Q: What is the target, and where does the binder sit on it?

A: It is a SUF system NifU family Fe-S cluster assembly protein from Mesoplasma, possibly a single domain of it. The site is mostly helical, with hydrophobic and charged side chains drawn from the N-terminal stretch and segments further along the chain.

Q: The target sequence is MTRDMKHDRQLLMDHYTKPENKGFNPNQKGYQKRLKSDSCADELTIQILSHDNVIDEIKFEGSACVIATSSFDLLINLLKGKNYTEAMDLLTTYEDMIQTGNINEEKLQDLVIFSNVHKQKNRWKCAQLGANGVIEFINSENIEK

The starting 70-residue minibinder is NPLEGFTPADYRRLERRTRADMAIEFPLFRARLRELGLSEGAFQDMVSQIESMFEYTMDNLREALRRKAQ

Structure prediction before any mutation:
């Protein structure tokens, strides 16, 4: 138990109320996709800007629950600047934590505050909504692995 | 593991202190959340997640204590 619970509560609140990656880049279209969830009234649309198999920027708009919004905002901060192979490794590591509770804090950093979600199967779709959107994007780019 | 070497008494003391701290801090955090003007749904969702995070931490502590005691 090395994490500061007060800091973790603050991370959750800040990335929901003041997300760093909400609001589309108006100067470029990029890849855009509306994401849907059956488990809540989440309405996220993502925008991904990339070049040469590197993720430059991910933004989102819409309205989603606390878990969907704050986890995705933190995940985006780790995905920016990664090539598709590195991004996929991070994404699958994150989704493994959501589904099994396995923690790799070296890779996931502050995302580990969502490790409790593996006990809440009804929230798994919310926690993976943005991650699945990015995985779909990378797969659509036909990236060799 | 930062808890390596903790006795069962050390684990129980840590849990007691953590719960006492939360009992002081959580009402203050709820008050701050109310001042943010969140919808009632967002407010309850945030509170629910924070309570879940806390209990998950306590469950992990209890499991670690159980393993050391047995």
């Amino acid at each position: 138990m090395t994490r500061d619970m007060k800091h973790d509560r603050q991370l959750l609140m800040d990335h929901y109320t003041k997300p760093e990656n909400k609001g589309f880049n108006p100067n470029q279209k990029g890849y855009q996709k509306r994401l849907k969830s059956d488990s809540c009234a989440d309405e996220l649309t993502i925008q991904i800007l990339s070049h040469d198999n590197v993720i430059d920027e991910i933004k989102f708009e819409g309205s989603a629950c606390v878990i969907a919004t704050s986890s995705f905002d933190l995940l985006i901060n780790l995905l920016k600047g990664k090539n598709y192979t590195e991004a996929m490794d991070l994404l699958t590591t994150y989704e493994d934590m959501i589904q099994t509770g396995n923690i790799n804090e070296e890779k996931l950093q502050d995302l580990v505050i969502f490790s409790n979600v593996h006990k809440q199967k009804n929230r798994w779709k919310c926690a993976q909504l943005g991650a699945n959107g990015v995985i779909e994007f990378i797969n659509s780019e036909n990236i060799e692995k | 593991n930062p808890l390596e070497g903790f006795t069962p008494a050390d684990y129980r003391r840590l849990e007691r202190r953590t719960r006492a701290d939360m009992a002081i801090e959580f009402p203050l955090f709820r008050a701050r959340l109310r001042e943010l003007g969140l919808s009632e749904g967002a407010f309850q969702d945030m509170v629910s997640q924070i309570e879940s995070m806390f209990e998950y931490t306590m469950d992990n502590l209890r499991e670690a204590l159980r393993r050391k005691a047995q």

What do the comparisons rest on?

A: All structures, and all verdicts on whether a change helps, hurts or preserves binding, are computed rather than measured. Each mutant is compared with the parent sequence, the best design so far.

Q: Would T18→E/Q49→F be preferred over the starting binder for engaging the target?

A: Yes, it is predicted to bind better, and it becomes the parent sequence. In the binder's second helix, Q49 packs on target L12 and I67 and hydrogen-bonds to N116. F49 loses that bond but keeps the packing and extends it to target F114, N116, V117 and R123. Binder S48 also gains a hydrogen bond to target R123. Position 18, in the first helix, only grazes target M1 and M5 either way. A ring filling a largely hydrophobic patch is the likelier cause, though neither change is tested alone.

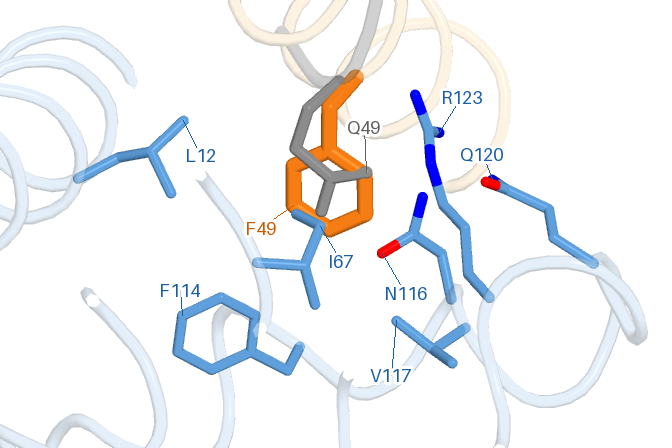
Q49→F among target L12, I67, F114, N116, V117 and R123, with the old side chain gray, the new one orange and target residues blue. Throughout, dashed lines are the polar contacts of just the one model drawn; a bond that most other predictions lack is treated as absent in the text.

Q: Would you expect E18→Q to destabilise the complex?

A: No, predicted stability stays about the same, so E18 remains. Glutamine rests on target M5, which glutamate only brushes. The charge seems dispensable in this parent sequence.

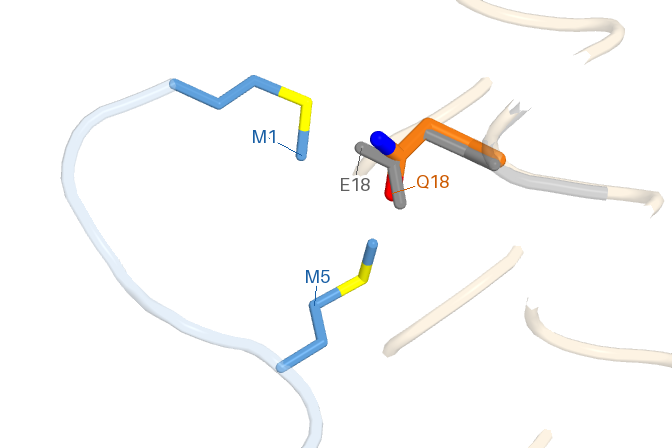
E18→Q beside target M1 and M5.

Q: With R32→K/Y56→D, would the complex be more or less stable?

A: About equally stable in the model, and neither change is kept. K32, in the first helix, retains arginine's hydrogen bond to target Q10 and adds packing on M13. Y56, in the second, lies against target S115, N116, H118 and K119, hydrogen-bonding to H118. D56 packs only on N116 but forms a salt bridge with K119, which may offset the lost ring.

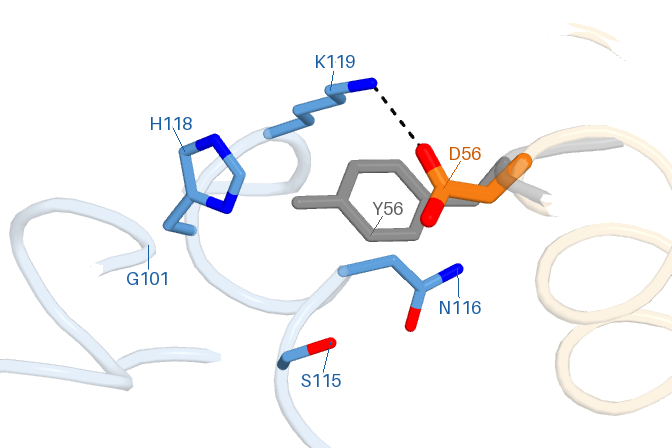
Y56→D near target S115, N116, H118 and K119.

Q: Tell me if S48→Y/Y56→S compromises binding.

A: Yes, predicted binding is weaker, and the parent sequence stands. Y48 loses serine's hydrogen bond to target R123 and hardly reaches that residue or Q120. S56 retains only the packing on target N116, with no salt bridge to compensate as aspartate has. Either loss could be responsible.

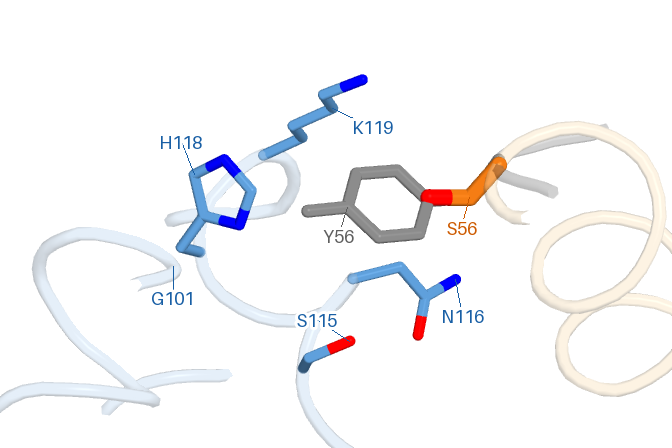
Y56→S near target S115, N116, H118 and K119.

Q: Does I50→V/T57→V weaken or strengthen the binder's grip?

A: Neither; the computed grip is essentially unchanged, so both are left out. In the second helix, the shorter V50 keeps target R9 but loses L12, while V57 adds target M1 to threonine's contact with M5. These small shifts may cancel.

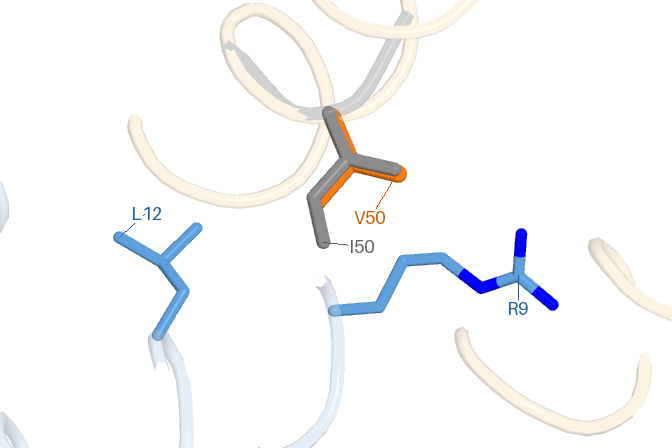
I50→V beside target R9 and L12.

Q: Would F54→M be preferred over the parent sequence?

A: No, neither is predicted to bind better, and F54 stays. Both side chains pack from the second helix onto target M5, so that contact apparently needs no aromatic ring.

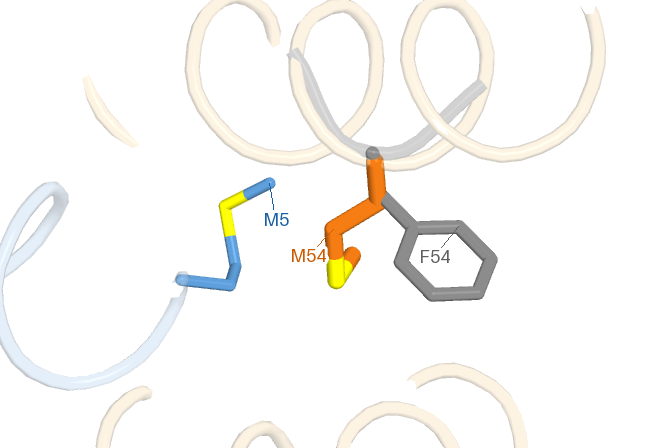
F54→M against target M5.

Q: Is F6→Y likely to destabilise the complex?

A: No, stability is expected to hold level, and the change is dropped. This binder loop position makes no lasting target contact with or without the hydroxyl.

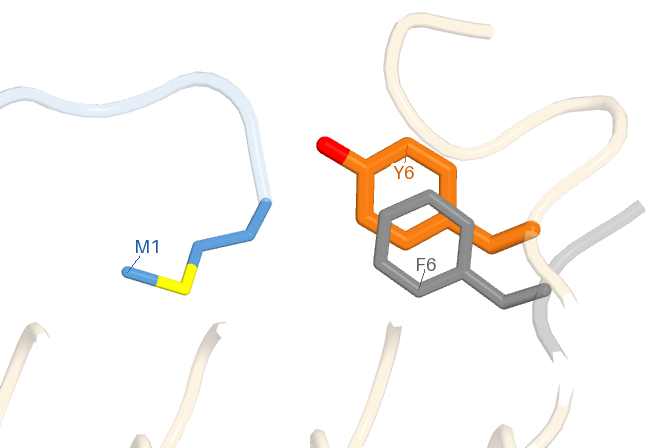
F6→Y, shown with target M1.

Q: If L3→V goes in, is the complex more or less stable?

A: About as stable, by prediction, so L3 remains. From the same loop, leucine just skims target M1 and valine has no steady contact, so there is little to lose.

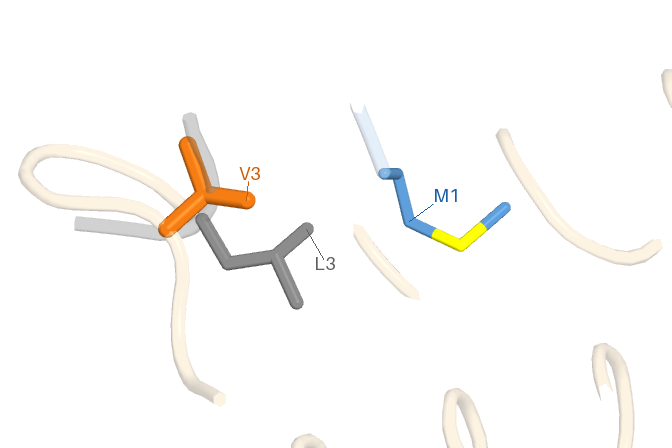
L3→V, shown with target M1.

Q: Does P2→E compromise binding?

A: No, modelled binding is intact but no better, and P2 stays. Glutamate keeps proline's packing on target M1 and adds a hydrogen bond to its backbone. A bond between chain ends, which are often mobile, may be worth little.

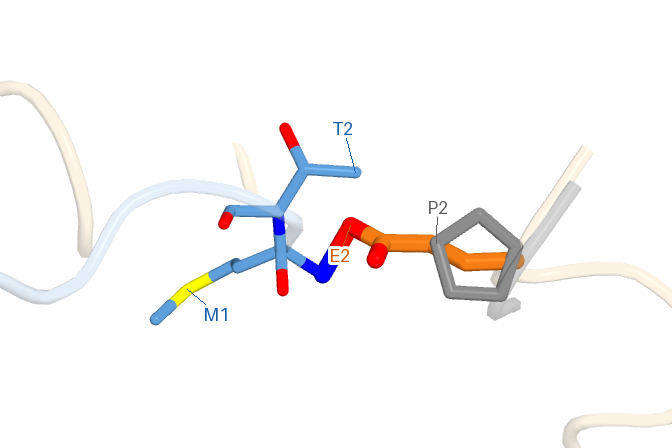
P2→E near target M1 and T2.

Q: Would M53→L loosen or tighten the grip?

A: Neither, in the prediction, and it is not adopted. In the second helix, methionine packs on target D8, whereas leucine packs on I113 and N116, seemingly an even trade.

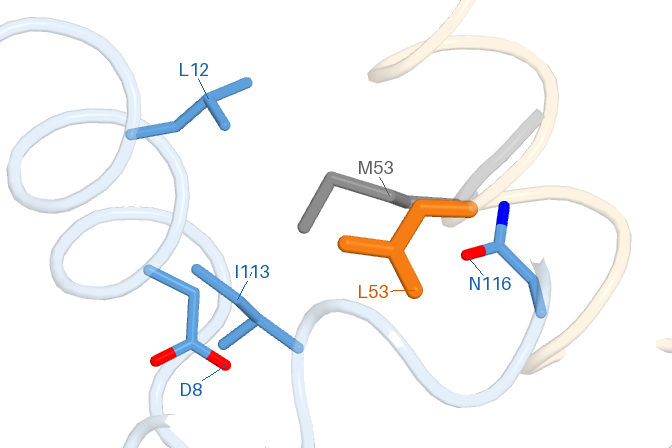
M53→L among target D8, L12, I113 and N116.

Q: Would L38→R engage the target better than the parent sequence does?

A: Yes, it is predicted to bind better and becomes the new parent sequence. In the loop between the helices, arginine's long chain preserves leucine's packing on target Y16, but its charge lies near the similarly positive target K22. Local contacts therefore don't explain the gain.

Elsewhere, binder L14 packs on target M5, and binder E18 forms a salt bridge with target R9, though it also nears the negative D4. Binder F29, L36 and A42 lose their packing on target R9, M13 and Y16 respectively. The benefit may come from this resettling of the interface.

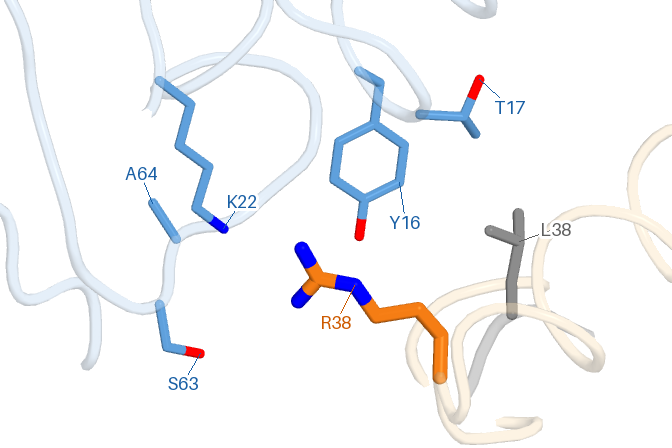
L38→R near target Y16, T17 and K22.

Q: Would you expect M46→R/M58→L to destabilise the complex?

A: Yes, the predicted destabilisation is large, and both changes are discarded. M46, in the second helix, packs on target M13. R46 leaves it, hydrogen-bonding to target Y16 and packing on Y16 and V66. L58 loses methionine's faint touch on target M5, and binder Y56 comes off target S115. Placing a charge among hydrophobic side chains is plausibly costly, but the change at 58 may share the blame.

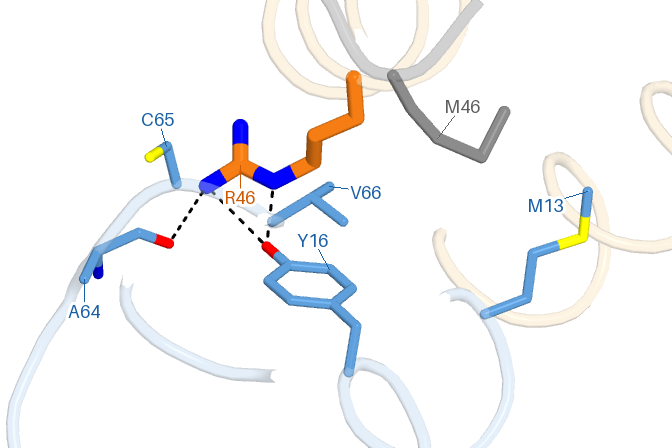
M46→R among target M13, Y16 and V66.

Q: Would L14→I/A42→L leave the complex more or less stable?

A: About equally stable, as computed, so neither is carried forward. In the first helix, I14 largely loses leucine's packing on target M5. In the second, L42 packs on target Y16 and V66, where alanine scarcely reaches Y16. Gain and loss may balance.

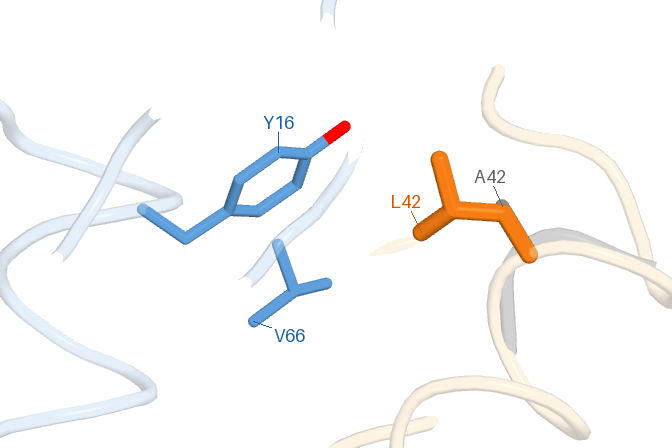
A42→L beside target Y16 and V66.

Q: Tell me whether L14→F compromises binding.

A: No, predicted binding is intact, without improvement, and L14 stays. The ring packs on target M5 as leucine does, so extra bulk seems to buy nothing.

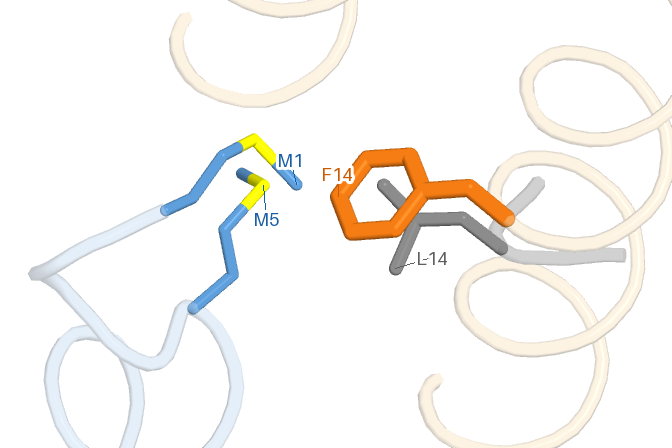
L14→F near target M1 and M5.

Q: Does M53→I/Y56→F weaken or strengthen the grip?

A: Neither; the modelled grip is much the same, and the parent sequence stands. Position 53 now has only glancing contacts with either residue, including target L12, I113 and N116. F56 loses target S115 but still packs on N116, H118 and K119, suggesting that tyrosine's hydroxyl is optional.

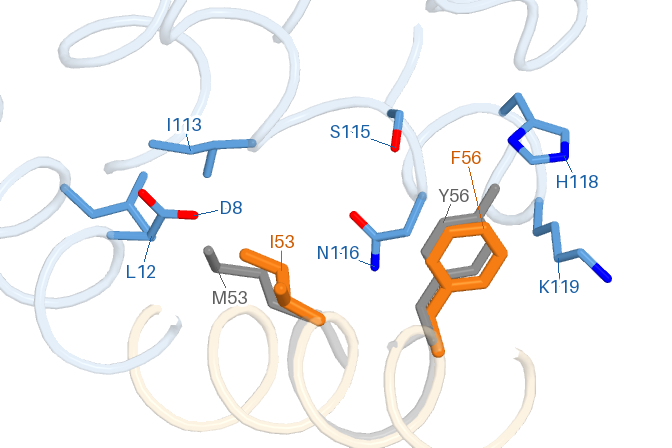
M53→I/Y56→F near target L12, I113, S115, N116, H118 and K119.

Q: Would L36→F be preferred over the parent sequence?

A: No, the prediction favors neither, and L36 remains. Late in the first helix, leucine packs on target T17. Phenylalanine also reaches target K18, apparently to little effect.

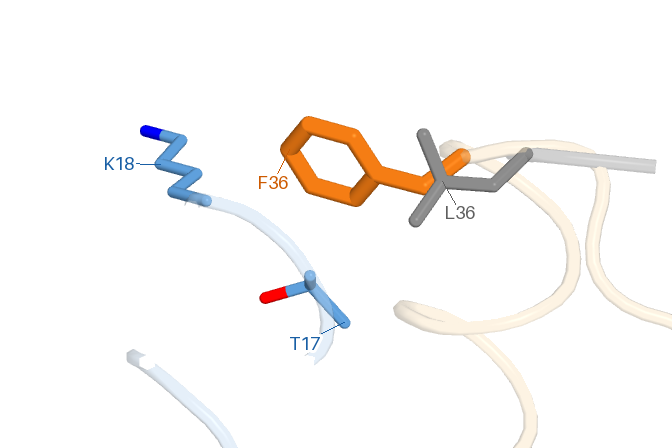
L36→F beside target T17 and K18.

Q: Should M58→E be expected to destabilise the complex?

A: Yes, the complex is predicted to be less stable, so M58 stays. Glutamate loses only a marginal contact with target M5, while binder F54 gains packing there, so the contacts hardly account for the decline. Methionine may instead support the binder's own fold, which would also fit the poor result for the mutant carrying L58.

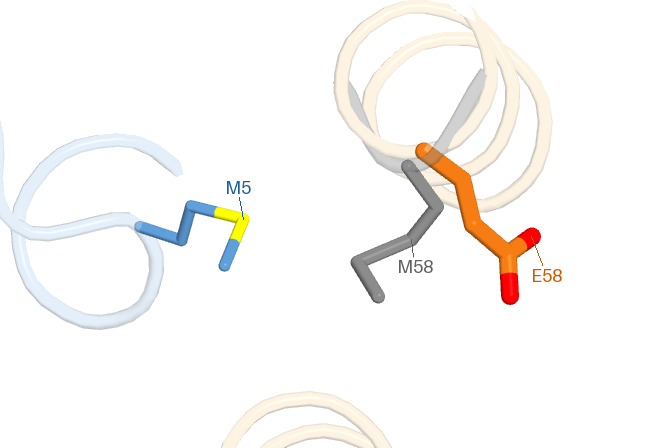
M58→E, shown with target M5.

Q: Which design comes out best overall?

A: The one carrying T18→E/Q49→F/L38→R. It is predicted to bind far better than the starting binder, with a confidently modelled interface.

Its sequence is NPLEGFTPADYRRLERRERADMAIEFPLFRARLRELGRSEGAFQDMVSFIESMFEYTMDNLREALRRKAQ

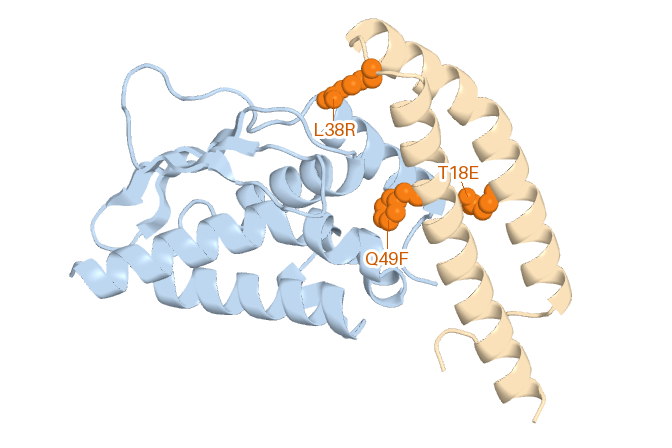
The final complex, with the target pale blue, the binder pale orange and the side chains that differ from the start as orange spheres.

Q: What does this target want from a binder?

A: The predictions favor a hydrophobic centre with polar contacts around it. Binder F49 puts a ring against target L12, I67, F114 and V117, while I50 covers target L12 and R9. Binder F29, L33 and M46 supply nonpolar packing on target M13. Around these, binder E18 and E25 pair with target R9, D45 and S48 engage target R123, and S52 hydrogen-bonds to target N116 and Q120.

In the binder's loop, arginine is favored over leucine at 38, for unclear reasons. Binder position 56 suits a ring along target N116, H118 and K119, or an aspartate pairing with K119. Conservative swaps at binder positions 3, 6, 14, 36, 53 and 54 make little predicted difference.

The predictions argue against M58→E, against S48→Y/Y56→S and, most strongly, against M46→R/M58→L, though the blame within each pair is unresolved.